How does a binder grip a surface where oily side chains lie among charged ones? Burying hydrocarbon is generally favorable, but burying a charge without a partner is costly. The site here mixes valines, isoleucines and aromatic rings with lysines and acidic residues, spread over strands, helices and loops. It belongs to an archaeal RelE/ParE family toxin of a type II toxin-antitoxin system, and the sequence may be just one domain of it.

The target: MIDKENYVVFVSRELEINFENLKENHDLYKNILKAIETLKKDPTSGIKISKKLWPKEYIKKYKITNLWKYNLFNGWRLVYTIKSDQIKIISIIIEWFNHKSYEKRFKY

The starting binder, a nanobody of 117 residues: EVQLVESGGGLVQPGGSLRLSCVGSGRTDGIYYTGWYRQAPGQEPEFLARIIAAEPPKYADSVKGRFTISRDLAKSTVYLQMDYLKPEDTAVYYCNAIDFLTMEQAWGQGTQVTVSS

Co-folded model of the target and the binder:
Amino acid sequence: MIDKENYVVFVSRELEINFENLKENHDLYKNILKAIETLKKDPTSGIKISKKLWPKEYIKKYKITNLWKYNLFNGWRLVYTIKSDQIKIISIIIEWFNHKSYEKRFKY
Amino acid sequence: EVQLVESGGGLVQPGGSLRLSCVGSGRTDGIYYTGWYRQAPGQEPEFLARIIAAEPPKYADSVKGRFTISRDLAKSTVYLQMDYLKPEDTAVYYCNAIDFLTMEQAWGQGTQVTVSS
Repeated sequence: MIDKENYVVFVSRELEINFENLKENHDLYKNILKAIETLKKDPTSGIKISKKLWPKEYIKKYKITNLWKYNLFNGWRLVYTIKSDQIKIISIIIEWFNHKSYEKRFKY
Repeated sequence: EVQLVESGGGLVQPGGSLRLSCVGSGRTDGIYYTGWYRQAPGQEPEFLARIIAAEPPKYADSVKGRFTISRDLAKSTVYLQMDYLKPEDTAVYYCNAIDFLTMEQAWGQGTQVTVSS
């Protein structure tokens, strides 16, 4: 399907507000913007996260069937899932983590 | 379940302006507001404008330069500012959203815009 529309969205309004609040001259804001631009062109640009590592709340609340991480600067990671139908592909940003928080969330 | 409610339609003279609002209420998790469409009687729905995440807004050629889409995330509201209105803009205007949990579109009830002398 060469005409599918590629979207990148935040999993919640609260997360999108948190992203907008990063505008206070954070390099993280700019790096997430670049990640969004890349995911619009190729949703599979990240690295798949093994199913055994998926947080149970992502499975239950968001009905994920895949989970990806996108490496940002300085050990930050953007975690997202891809959903699609016949006419669209949606990359859904679920969270972003610094290195310490990522290890804690994914059972480090 | 989410409810989308459009408002701001009405009768306006050619060259005039209207601002439409689309307010979401109810369940807001899993809903992402996407844009505006319109439908005149006996015609297919026409895409007008879209705003998604941090992307620049996109517009149909027929309204580019005259219509402006915007959002207020805190109020769960999407706006369509319509300037330099023409009689051919007469239609029912709908907002829509994507429920990414179900991948289905949600639609409002529509608001009538009539451009007439």

Numbering runs sequentially along each chain, with no antibody scheme. All structures and outcomes here are computed, and none is measured at the bench.

At the start, the binder's CDR1 lies by the target's V9, CDR2 by its Y7 and K40, and CDR3 by its K83, K88 and I90, while the framework meets its R13 and E16. Every substitution is in the binder, and each mutant is made from the running best and compared with it.

## An acid at 101

What does L101E, which puts a charge into CDR3, do? It comes out behind in the prediction. The leucine packs against the target's Y62, whereas the glutamate only grazes the target's K63 and K83. The binder's R50 also loses its hold on target Y7. Nearby lysines apparently do not repay the loss of a hydrophobic side chain.

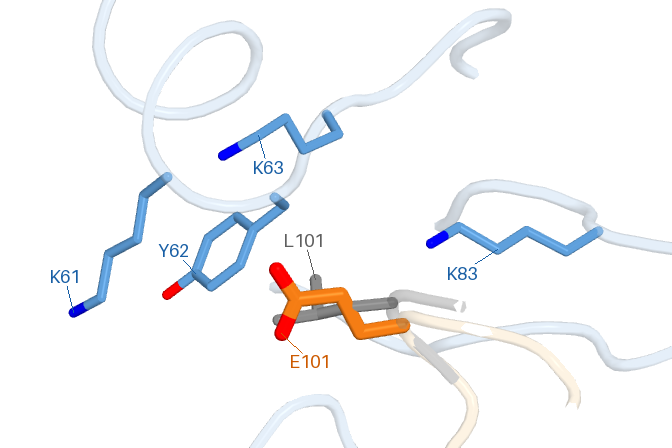
L101E near target Y62, K63 and K83, with the old side chain gray, the new one orange and target residues blue. Each close-up shows one of several predicted models, with close polar atoms joined by dashes; only those that persist from model to model count as bonds in the text.

## An isomer at 98

Does moving a branch point in CDR3, with I98L, matter? The mutant comes out about level and is not kept. Both isomers rest against the target's K88 and I90, so either shape seems to serve.

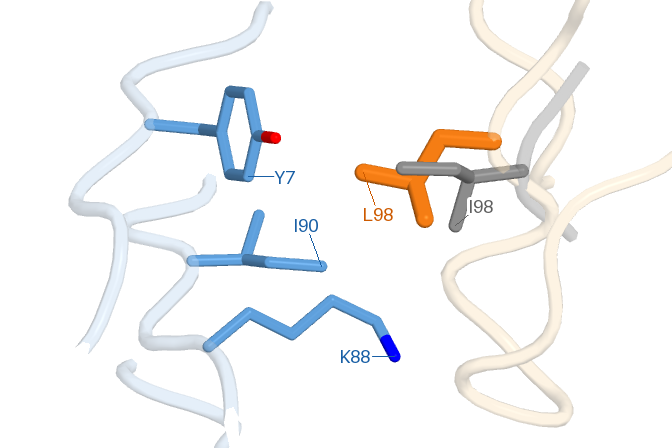
I98L beside target Y7, K88 and I90.

## An indole at 55

How does E55W fare in CDR2? It falls far behind in the prediction. The glutamate lies against the target's K40 and forms a salt bridge with it, which tryptophan cannot do. That loss may matter in this design, but the mutant has no reliable pose to confirm it.

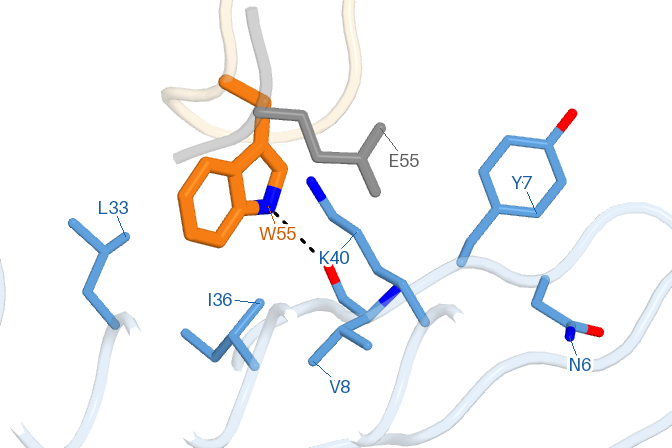
E55W among target Y7, V8, I36 and K40.

## Proline at 98

Can CDR3 take I98P? The prediction puts it behind, and the complex is too uncertain to show what replaces isoleucine's packing on target K88 and I90. Since leucine is tolerated, proline's shorter reach or constrained backbone is a plausible cause.

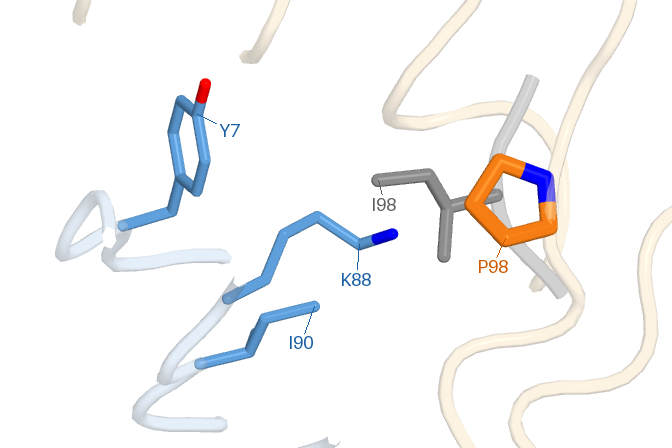
I98P near target K88 and I90.

## Serines at 29 and 103

What about D29S/M103S, shortening side chains in CDR1 and CDR3? The pair comes out behind, with no dependable pose. D29 only brushes the target's S12, while M103 spreads over the target's K83, S84, K88 and I90. The methionine has more to lose, but the two effects cannot be separated.

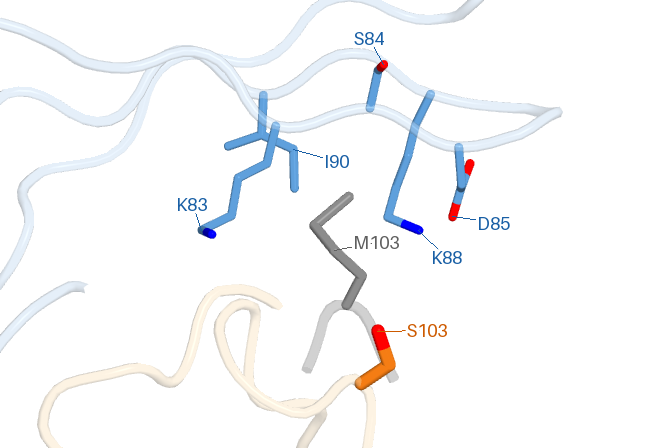
M103S beside target K83, S84, K88 and I90.

## Histidine at 103

Can a ring stand in for methionine, as in M103H? This mutant lands far behind in the prediction, and its placement is uncertain. Methionine's flexible, nonpolar chain may follow the target's I90 and lysine stems in a way that neither a rigid polar ring nor a short serine can.

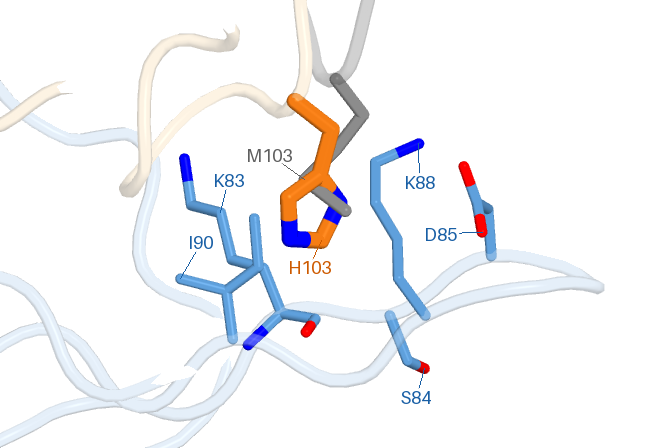
M103H laid onto the earlier design's pose, near target K83, K88 and I90.

## Arginine at 32

What happens when Y32R swaps a CDR1 ring for a positive charge? It comes out far behind. The tyrosine packs on the target's V9, and the arginine mutant cannot be placed with confidence. A charge is probably a poor neighbor for that valine, especially with the target's R13 nearby.

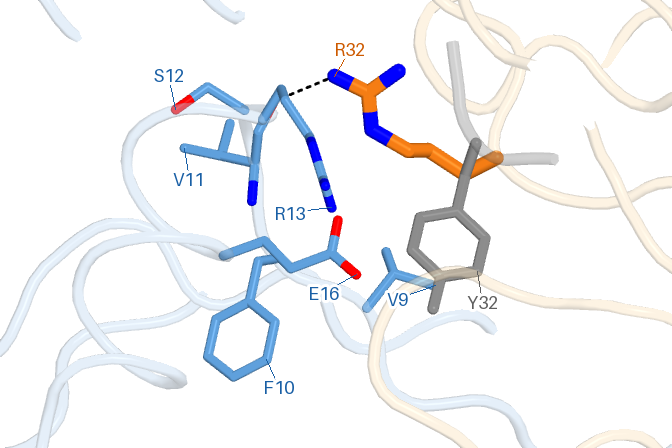
Y32R near target V9, V11 and R13.

## Tyrosine at 53

Is there room in CDR2 for A53Y? The prediction leaves it far behind. The alanine lightly touches the target's V8, V9, F10 and E16. With so many neighbors a ring may not fit, though no trustworthy pose shows a clash.

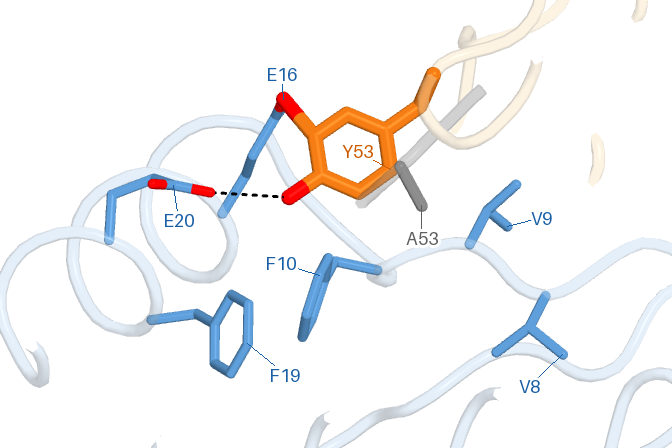
A53Y among target V8, V9, F10 and E16.

## Phenylalanine at 54

And a ring one position along, A54F? It comes out ahead in the prediction and becomes the running best. Alanine hardly reaches the target's F19 and L33. Phenylalanine packs against both, as well as target F10 and I36, and its backbone hydrogen-bonds to target K40. Filling this hydrophobic pocket seems to outweigh the loss of the salt bridge between binder R50 and target E5.

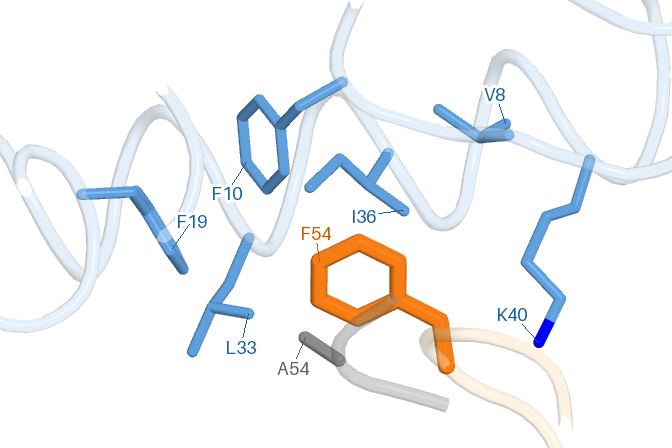
A54F among target F10, F19, L33, I36 and K40.

## An isomer at 101

What does L101I change in CDR3? The mutant finishes about even, so leucine stays. Isoleucine gives up the packing on target Y62 but keeps the backbone hydrogen bond that L101 now makes to target K83. The Y62 contact alone therefore seems dispensable.

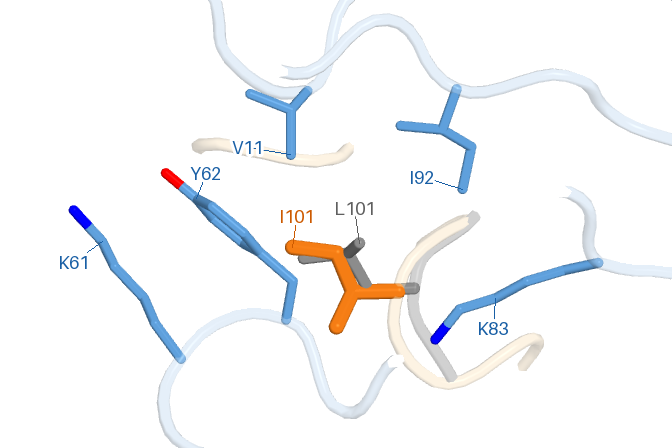
L101I near target Y62 and K83.

## Hydrophobics at 29 and 32

Suppose CDR1 sheds a charge and a hydroxyl, through D29I/Y32F? The pair comes out ahead in the prediction, and both are carried forward. D29 by now packs on target S12, and Y32 on target V9; afterwards I29 only skims target R13, and F32 has no stable partner. These contacts do not explain the gain, and neither substitution can take the credit alone.

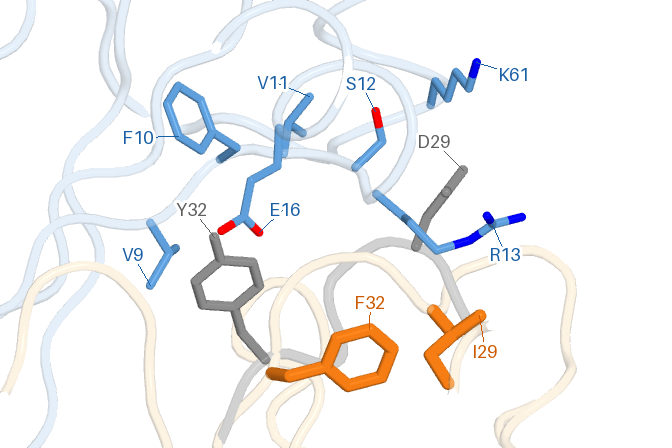
D29I/Y32F near target V9, S12 and R13.

## Tyrosine at 30

Does G30Y, adding a side chain in CDR1, make a difference? It comes out roughly level and is left aside. Glycine grazes the target's V11, S12 and R13, while tyrosine packs on the last two. The added contact may be offset by lost backbone freedom.

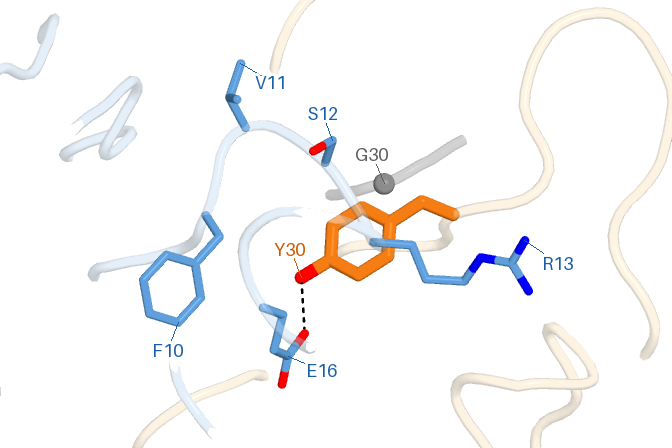
G30Y beside target V11, S12 and R13.

## Serine at 53

What does a single hydroxyl do, in A53S? The prediction places it ahead, making it the running best. Where alanine only brushes the target's V8 and E16, serine hydrogen-bonds to E16, and the binder's I31 gains packing on target S12. Unlike tyrosine, serine seems small enough to offer a hydroxyl without crowding.

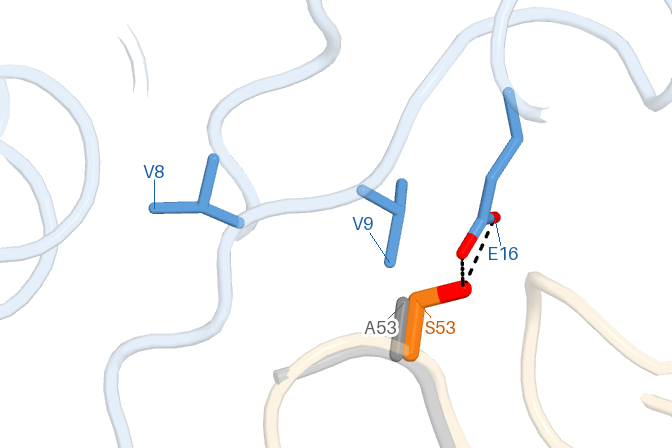
A53S near target V8, V9 and E16.

## Phenylalanine at 101

How does CDR3 respond to the larger L101F? It comes out behind. In the running best, leucine nestles among the target's V11, Y62 and I92, with its backbone bonded to target K83. Phenylalanine loses all of this and lies against target K63. Taken with glutamate and isoleucine, this suggests a preference for medium-sized aliphatic side chains.

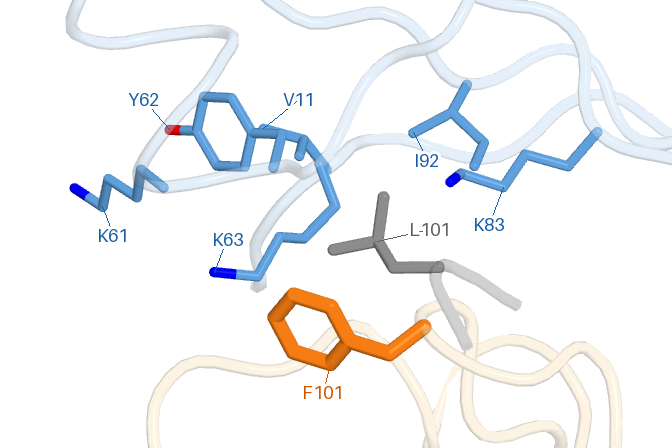
L101F among target V11, Y62, K63, K83 and I92.

## Tyrosine at 27

What follows from R27Y, near the start of CDR1? The mutant drops far behind in the prediction. R27 makes a backbone-to-backbone hydrogen bond with target R13, whereas the tyrosine has no lasting contact. Binder F54 also loses its bond to target K40, and binder E55 its packing on target Y7. Arginine may help set the loop's shape, and with it the wider fit.

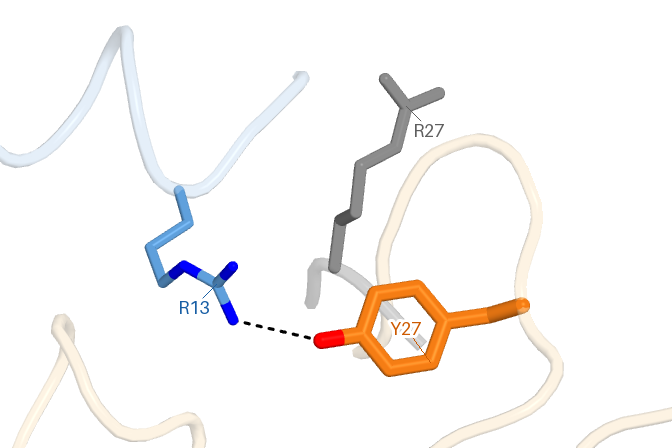
R27Y near target R13, with the old binder laid onto the new pose.

## Branched chains at 54 and 101

What if CDR2 and CDR3 change together, in F54V/L101I? The combination comes out behind. Valine touches the target's F19, L33 and I36 but loses phenylalanine's packing on target F10 and backbone bond to target K40. Isoleucine keeps the bond to target K83 but leaves target V11, Y62 and I92. This mutant alone cannot apportion the cost.

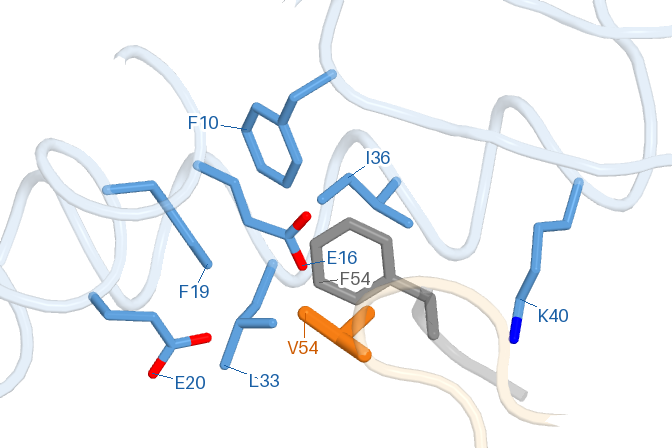
F54V, from the double mutant, among target F10, F19, L33 and I36.

## Valine at 54

What does F54V do by itself? It ends up far behind in the prediction. Again the contacts with target F10 and K40 go, as does the bond from binder S53 to target E16. The pocket appears to need more than a small hydrophobic group. Why the double mutant suffers less is unclear from the contacts.

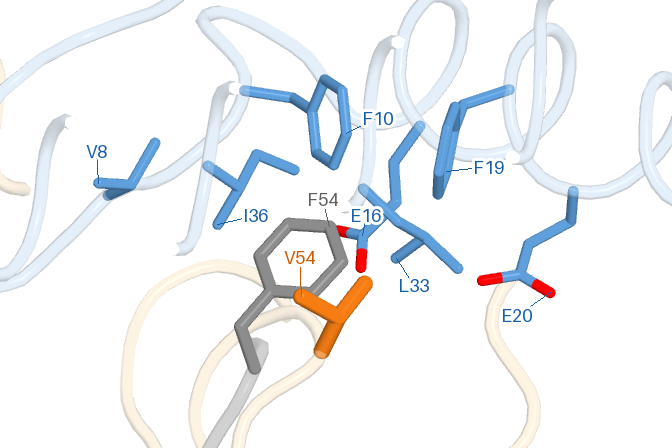
F54V alone, among target F10, E16, F19 and I36.

## Returning to 55

How does E55W fare on the present running best? This time it comes out ahead in the prediction and is kept. Glutamate packs on target Y7 and forms a salt bridge with target K40. Tryptophan packs on the target's Y7, I36 and K40 and hydrogen-bonds to the backbone of its V8, although binder S53 loses its bond to target E16.

The same substitution falls far behind on the starting design. Perhaps F54 now anchors the loop so that the indole can settle, but three other substitutions also separate the two backgrounds.

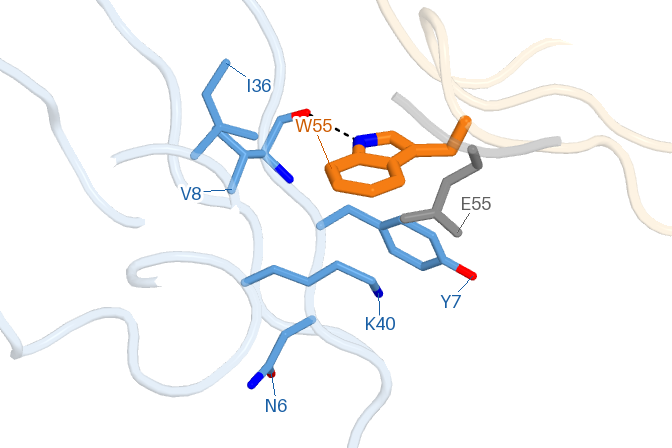
E55W on the later background, among target Y7, V8, I36 and K40.

## What this target wants

The best design overall carries D29I/Y32F/A53S/A54F/E55W. It comes out far ahead of the start in the prediction, with a confidently modelled interface.

Its sequence: EVQLVESGGGLVQPGGSLRLSCVGSGRTIGIFYTGWYRQAPGQEPEFLARIISFWPPKYADSVKGRFTISRDLAKSTVYLQMDYLKPEDTAVYYCNAIDFLTMEQAWGQGTQVTVSS

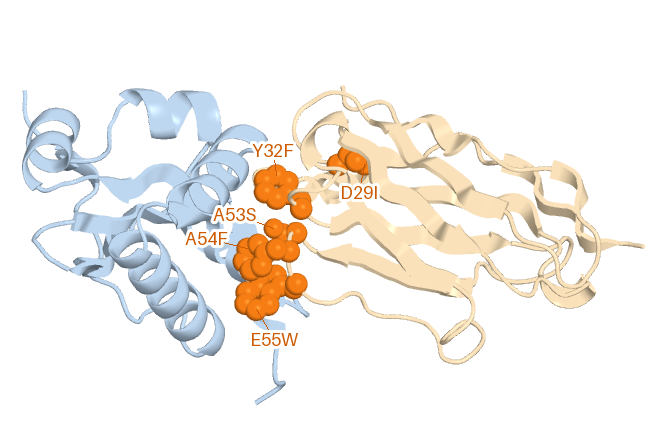
The final complex, with the target pale blue, the binder pale orange and side chains that differ from the start as orange spheres.

The predictions favor a CDR2 with a large aromatic at 54, packed against target V8, F10 and I36, and, in that setting, tryptophan at 55 across target Y7, I36 and K40. Position 53 does best small, as serine. In CDR1 they favor keeping R27 and taking I29 and F32 together, with F32 finally resting on target V9.

In CDR3 they favor leucine or isoleucine at 98 and 101, and methionine at 103. Binder F100 covers target V9, K88 and I90, and the framework's R71, L73 and S76 hold target R13 and E16, though none of these binder positions is varied here.

The predictions disfavor charge at 32 or 101, aromatic rings at 27, 53 or 101, valine at 54, proline at 98 and histidine at 103. Broadly, they reward hydrophobic side chains sized to their surroundings, and a substitution's worth can depend on the rest of the binder.